Target: exonuclease domain-containing protein from Bacteroidota (possibly a single domain of it)

Target sequence: MMYTIIDVETTGKSGKITEISIFKYDGKNIIDEFTSLVNPEAYIPEYITHLTGINSSMVANAPTFTQIAHSILEITQGCVFVAHSVNFDYNVIRNEFKNIGIKFNRKKLCTVKLSRKLLPGHESYSLGRICNDLNIEISARHRARGDAEATVILFHKLLHTKNAEIAFNIALNKTVIKNQLRLDF

Starting minibinder: EEPRERVDAILIGDNPAILRMDLAVPDPDGYREVVANVYDRNGRLVIHREKRVPADAEPDDTEAMLLPR

In silico complex, binder last:
């Protein structure tokens, strides 16, 4: 099973990507990485710069989404799309593809949902808090890359947790029948 | 890191950039890891790519495998 662990930074409400990081993971090793600043072709509100550390000058000479779209299609092809709170990153990327006339469809896995099921008992499942609880360091340099790389480490732990196969199959909308219930009368 | 071959190129266009490719020694399977970094005219890293490619690929084909068009 091939996975791409993905994180994006955005312009906020307008939903345009300012940074993307993608790690291709084969269940044992990272075998490909694509990390890029992105010119969102849109205003970056000051509060977003405060939150992400990304301002207009940093992305002014970066490629646009149109210019990197093919690289994203190529690296994610045949892979399960993995992210922490996956619907956010997935919908942002899918909307960017829609804006350039491309349908983007991938199977998804959410590391928040998987962590709640496979690693119960944490007070918070935000990336920073769950990583701190698991002694996973998050690099502050290039925020999307640091978060994506930490998510790869978290995903590796989840994949190798007891009962991972059942949880993963359920999360991928597959029906799994293990240990049929015996109804005793 | 391991010693790597290095190829530098100037990417011409509306936003000129510098491409630096660091190529690892070929593996026995005929592939090599390549790290590609693209810097804008201000020296800011804007693209980082790592990928295994055929070790016998020409430099132009290697660039096309790693970078946006």
């Amino acid at each position: 099973m091939m996975y791409t662990i993905i994180d994006v930074e955005t312009t906020g409400k307008s939903g345009k990507i300012t940074e993307i990081s993608i790690f291709k993971y084969d269940g044992k090793n990272i075998i490909d990485e694509f990390t890029s600043l992105v010119n969102p072709e849109a205003y970056i509100p000051e509060y977003i710069t405060h939150l992400t550390g990304i301002n207009s000058s940093m992305v002014a000479n970066a490629p646009t989404f149109t210019q990197i779209a093919h690289s994203i299609l190529e690296i994610t092809q045949g892979c399960v799309f993995v992210a922490h709170s996956v619907n956010f990153d997935y919908n942002v990327i899918r909307n960017e593809f829609k804006n350039i006339g491309i349908k983007f469809n991938r199977k998804k896995l959410c590391t928040v949902k998987l962590s709640r099921k496979l690693l119960p008992g944490h007070e918070s499942y935000s990336l920073g808090r769950i990583c701190n609880d698991l002694n996973i360091e998050i690099s502050a340099r290039h925020r999307a890359r640091g978060d994506a790389e930490a998510t790869v480490i978290l995903f590796h732990k989840l994949l190798h947790t007891k009962n991972a196969e059942i949880a993963f199959n359920i999360a991928l909308n597959k029906t799994v029948i293990k240990n049929q219930l015996r109804l005793d009368f | 890191e391991e010693p790597r071959e290095r190829v530098d190129a100037i990417l011409i266009g509306d936003n000129p950039a510098i491409l630096r490719m660091d190529l690892a020694v070929p593996d026995p399977d005929g592939y090599r890891e390549v790290v590609a970094n693209v810097y804008d005219r201000n020296g800011r890293l804007v693209i980082h790519r790592e990928k295994r490619v055929p070790a016998d690929a020409e430099p132009d084909d290697t660039e096309a495998m790693l970078l946006p068009r």

All structures and binding changes here are computed predictions, not laboratory measurements.

## Mutant 1

The binder's Arg44 rests against the target's Leu37 and Met58, while its Arg49 forms a salt bridge with Asp32 and touches Phe34. Is binding better than in the parent (the best design so far) after changing arginine 44 to leucine and arginine 49 to tyrosine?

Result: No, predicted binding is much worse, with no reliable placement on the target. Losing the salt bridge may contribute, but either substitution could be responsible.

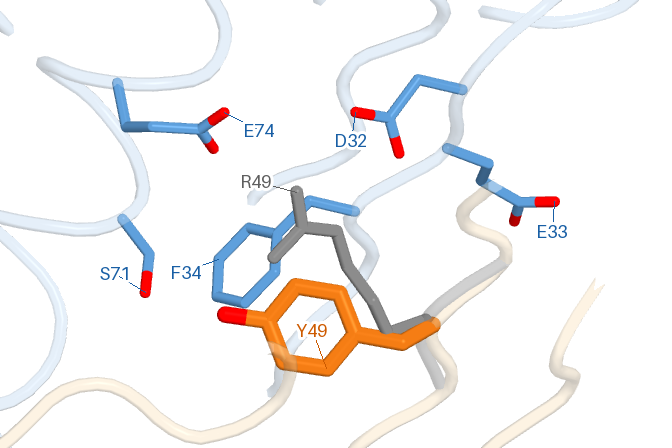
Arginine 49 to tyrosine, overlaid on the parent's pose near Asp32, Phe34 and Glu74, with the old side chain gray, the new one orange and target residues blue. Throughout, dashed lines are the polar contacts of just the one model drawn; the text follows the consensus of the predictions, so the two can differ.

## Mutant 2

The binder's Ile47 lies against the target's Pro63, and its Leu67 grazes Ser71. Would isoleucine 47 to histidine and leucine 67 to lysine strengthen the grip?

Result: No, the modelled grip weakens sharply, and the binder's position becomes uncertain. Both substitutions make greasy side chains polar, which could disturb the interface or the binder's own fold.

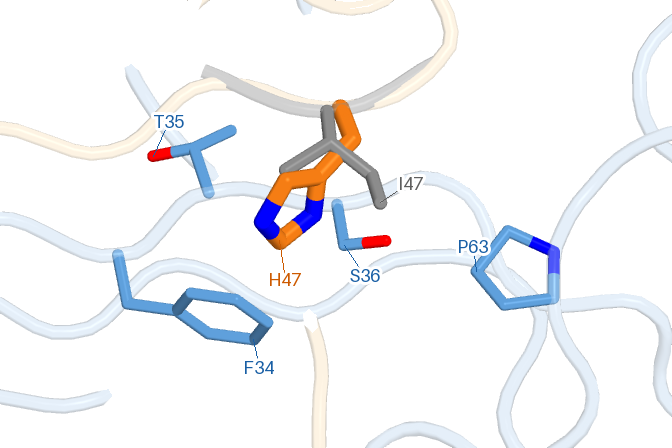
Isoleucine 47 to histidine, overlaid on the parent's pose near the target's Phe34 and Pro63.

## Mutant 3

The binder's His48 touches the target's Glu33 and pairs its backbone with Thr35, while Arg49 bridges to Asp32. Are histidine 48 to glutamate and arginine 49 to glutamate expected to increase affinity?

Result: No, a large decrease is expected. No dependable complex emerges, plausibly because two new negative charges face the target's acidic Asp32 and Glu33.

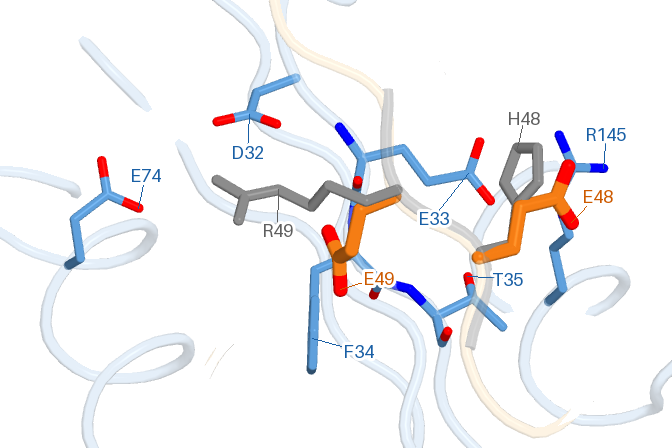
Histidine 48 and arginine 49 to glutamate, overlaid on the parent's pose near the target's Asp32, Glu33 and Thr35.

## Mutant 4

The binder's Arg44 covers the target's Leu37 and Met58, and its His48 meets Glu33 and Thr35. Where do arginine 44 to asparagine and histidine 48 to arginine place the design relative to the parent?

Result: Far below it in the predictions, without a trustworthy pose. Asparagine may be too short to cover that patch, though the substitution at 48 could equally be the cause.

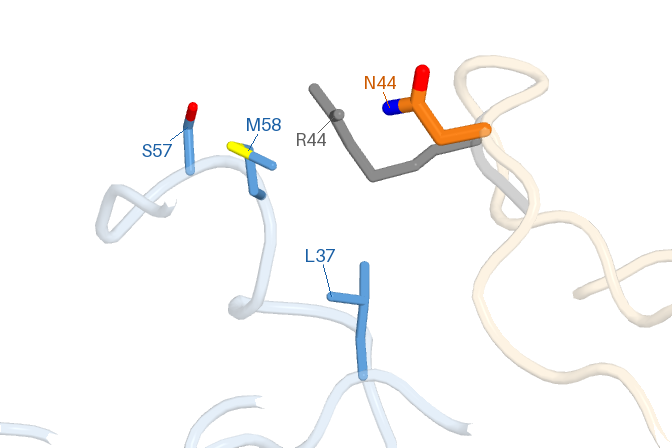
Arginine 44 to asparagine, overlaid on the parent's pose near the target's Leu37 and Met58.

## Mutant 5

The binder's Glu50 pairs its backbone with the target's like-charged Glu33. Its Lys51 touches Asp32 and forms a salt bridge with Glu74. Would a mutant with glutamate 50 to aspartate and lysine 51 to leucine be worth ordering?

Result: No, predicted binding drops steeply, and no convincing arrangement remains. Leucine cannot form the salt bridge, and aspartate keeps the negative charge while suiting strands poorly; both may matter.

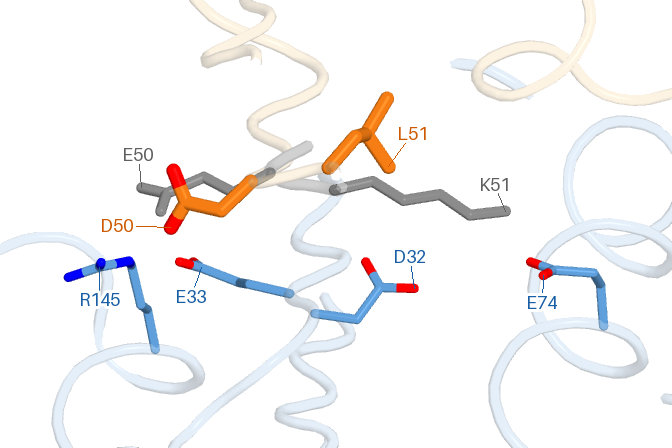
Glutamate 50 to aspartate and lysine 51 to leucine, overlaid on the parent's pose near the target's Glu33 and Glu74.

## Mutant 6

The binder's Asn15 sits against the target's Asn61, which its Arg41 only brushes. Is binding better after asparagine 15 to lysine and arginine 41 to tyrosine?

Result: Yes, predicted binding is much better, and this becomes the parent. Lys15 and Tyr41 meet Asn61 much as their predecessors did, while the binder's Ile12 gains contact with Pro63. These modest shifts do not readily explain so large a gain.

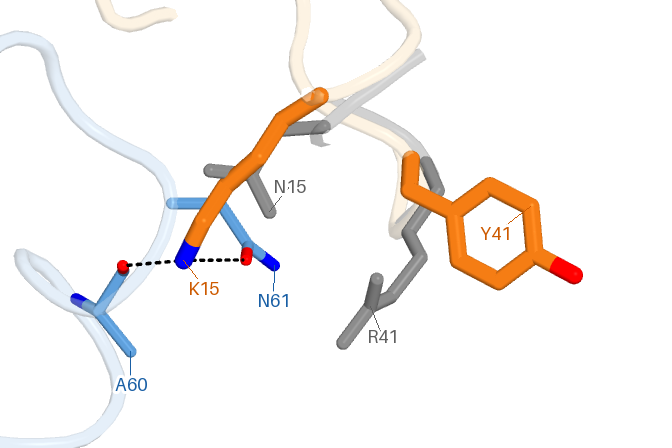
Asparagine 15 to lysine and arginine 41 to tyrosine, near the target's Ala60 and Asn61.

## Mutant 7

The binder's Val46 makes backbone hydrogen bonds to the target's Ser36 and Leu37 and touches Ala62. Its Arg49 engages Asp32, Phe34 and now the Glu33 backbone. Would valine 46 to isoleucine and arginine 49 to phenylalanine tighten the grip?

Result: No, the modelled grip is far weaker, with no credible docking position. Isoleucine is a conservative change, so suspicion falls on phenylalanine, which cannot supply arginine's charge or side-chain hydrogen bonds.

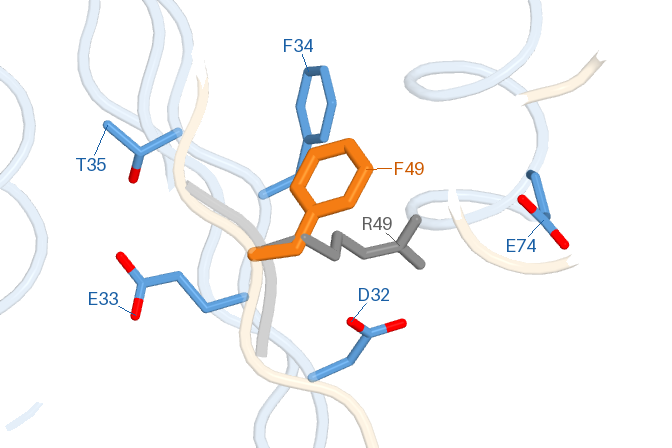
Arginine 49 to phenylalanine, overlaid on the parent's pose near the target's Asp32, Glu33 and Phe34.

## Mutant 8

The binder's Ile12 touches the target's Pro63, and its Glu50 lies close to the negative charge of Glu33. Should isoleucine 12 to leucine and glutamate 50 to arginine increase affinity?

Result: Yes, an increase is expected, and both substitutions carry forward. Leu12 keeps the Pro63 contact. Arg50 preserves the backbone pairing with Glu33 and probably relieves repulsion there, although it approaches the target's positive Arg145. Neither substitution is tested alone.

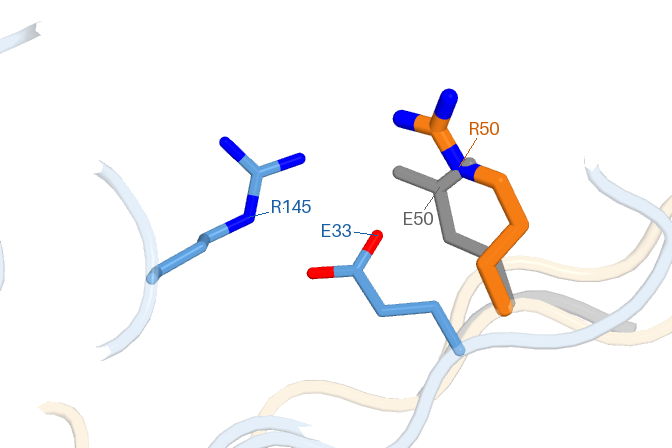
Glutamate 50 to arginine, near the target's Glu33 and Arg145.

## Mutant 9

The binder's Lys51 touches the target's Asp32 and bridges to Glu74; its Met65 makes no consistent contact. With lysine 51 to glutamate and methionine 65 to phenylalanine, where does the mutant land relative to the parent?

Result: Far below it in predicted binding. Phe65 reaches Glu74, but the salt bridge disappears, Glu51 puts negative charge beside Asp32, and the binder's Arg49 loses its hydrogen bond to Glu33. The charge reversal is the likelier cause.

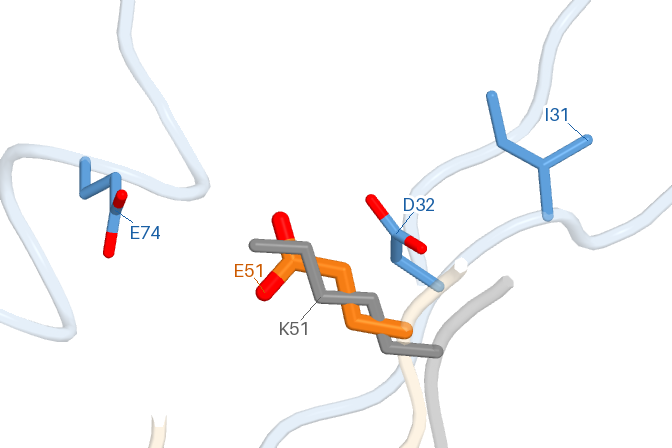
Lysine 51 to glutamate, near the target's Asp32 and Glu74.

## Mutant 10

The binder's Val46 bonds through its backbone to the target's Ser36 and Leu37 and rests on Ala62, while Met65 has no lasting contact. Is a mutant with valine 46 to glutamate and methionine 65 to leucine a better order than the parent?

Result: No, predicted binding drops. Glu46 keeps valine's contacts and Leu65 adds none, while the binder gains an Asp40 hydrogen bond to Asn61 and a Lys51 salt bridge to Asp32. The contacts do not explain the decline; perhaps a charge fits poorly against nonpolar Ala62.

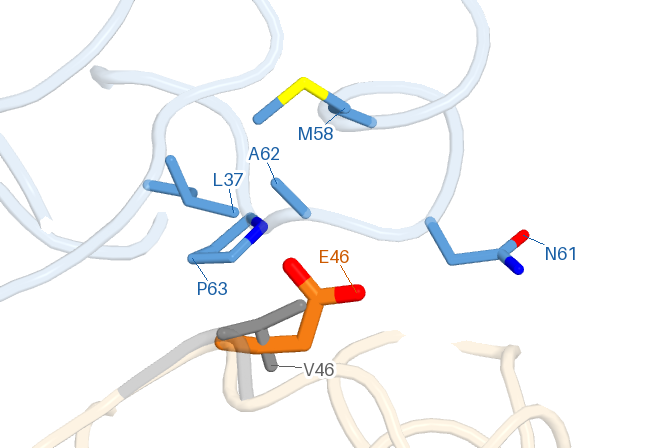
Valine 46 to glutamate, near the target's Leu37 and Ala62.

## Mutant 11

The binder's last residue, Arg69, skims the target's Gln67. Is binding better after arginine 69 to lysine?

Result: No, predicted binding is essentially unchanged, and the parent stays. Lysine keeps the charge and the glancing contact, so little is probably at stake.

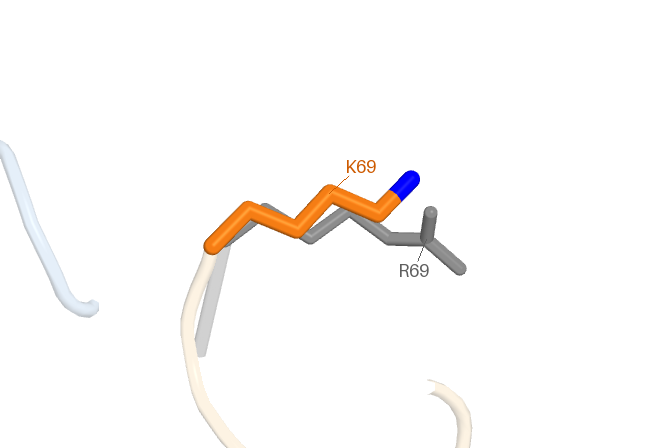
Arginine 69 to lysine, with no target residue close enough to draw.

## Mutant 12

The binder's Ile47 presses against the target's Pro63. Would isoleucine 47 to methionine strengthen the grip?

Result: No, modelled binding stays roughly level, so isoleucine remains. Met47 trades Pro63 for Phe34 and Ser36, suggesting that another hydrophobic side chain can find comparable packing here.

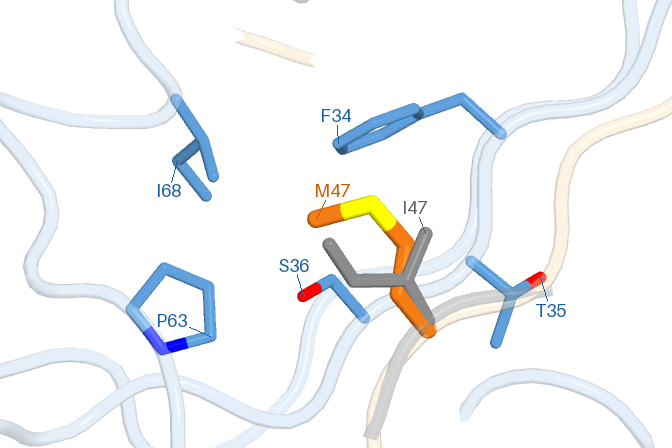
Isoleucine 47 to methionine, near the target's Phe34, Ser36 and Pro63.

## Mutant 13

The binder's Lys15 leans on the target's Asn61, which its Asn42 scarcely reaches. Are lysine 15 to arginine and asparagine 42 to leucine expected to raise affinity?

Result: No, little change is expected, and neither is kept. Arg15 adds a hydrogen bond to Asn61, Leu42 remains marginal, and the binder's Arg44 gains a bond to the Ser57 backbone. Such bonds may merely replace bonds to water.

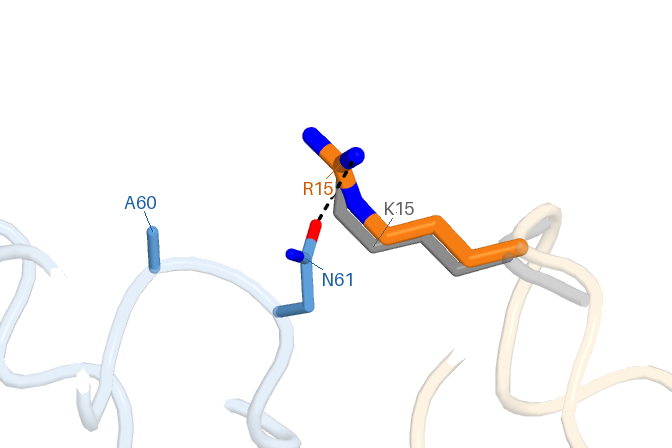
Lysine 15 to arginine, near the target's Ala60 and Asn61.

## Mutant 14

The binder's Leu45 touches the target's His142, and its Arg49 engages Asp32, Glu33 and Phe34. Where do leucine 45 to tyrosine and arginine 49 to methionine leave the design relative to the parent?

Result: Far below it, by prediction. Tyr45 still touches His142, but Met49 retains only Phe34. The binder also loses its Arg44–Leu37 contact and Val46–Ser36 bond, while gaining Ile47–Ser36 packing and an Arg52 backbone bond to Asp32. Packing alone seems unable to replace arginine's polar interactions.

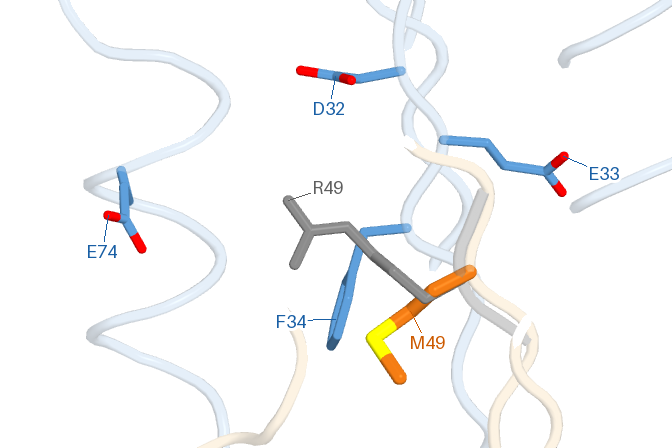
Arginine 49 to methionine, near the target's Asp32, Glu33 and Phe34.

## Mutant 15

The binder's Tyr41 now has no steady contact with the target. Would tyrosine 41 to arginine, restoring the starting residue, give a mutant worth ordering?

Result: Yes, predicted binding improves, and the substitution is kept. Arg41 only brushes the target's Asn61, too little to explain the gain. Since arginine beats tyrosine here, Lys15 probably drove the improvement in mutant 6.

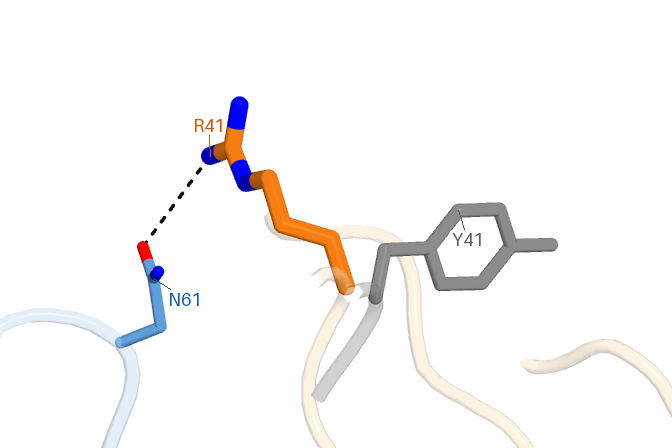
Tyrosine 41 to arginine, near the target's Asn61.

## What the predictions favor

Mutant 15 is the best design overall, with a confidently modelled interface and far better predicted binding than the start. It carries isoleucine 12 to leucine, asparagine 15 to lysine and glutamate 50 to arginine.

Final sequence: EEPRERVDAILLGDKPAILRMDLAVPDPDGYREVVANVYDRNGRLVIHRRKRVPADAEPDDTEAMLLPR

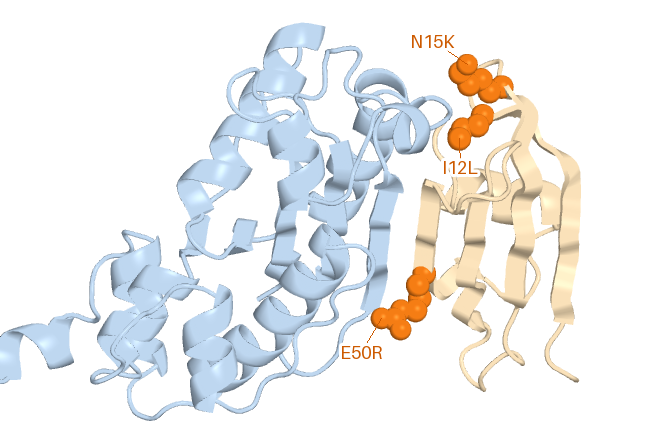
The final complex, with the target pale blue, the binder pale orange and side chains that differ from the start as orange spheres.

The predictions favor a binder strand whose residues 46, 48 and 50 pair their backbone with the target's Leu37, Thr35 and Glu33, followed through positions 49 to 51 by positive side chains. In the final model, the binder's Arg49 forms salt bridges with Asp32 and Glu74, Arg50 with Glu33, and Lys51 with Glu74. Every mutant replacing Arg49 or Lys51 fares far worse, though each carries a second substitution.

Around the target's Ala62 and Pro63, the predictions favor hydrophobic binder residues: leucine at 12, valine at 46, and isoleucine or methionine at 47. Near Asn61, they favor lysine or arginine at 15 and arginine over tyrosine at 41. The binder's Arg44 and His48 are best left in place, on the evidence of paired substitutions only. Above all, the models argue against negative charge facing the target's acidic patch, or trading its salt bridges for hydrophobic packing.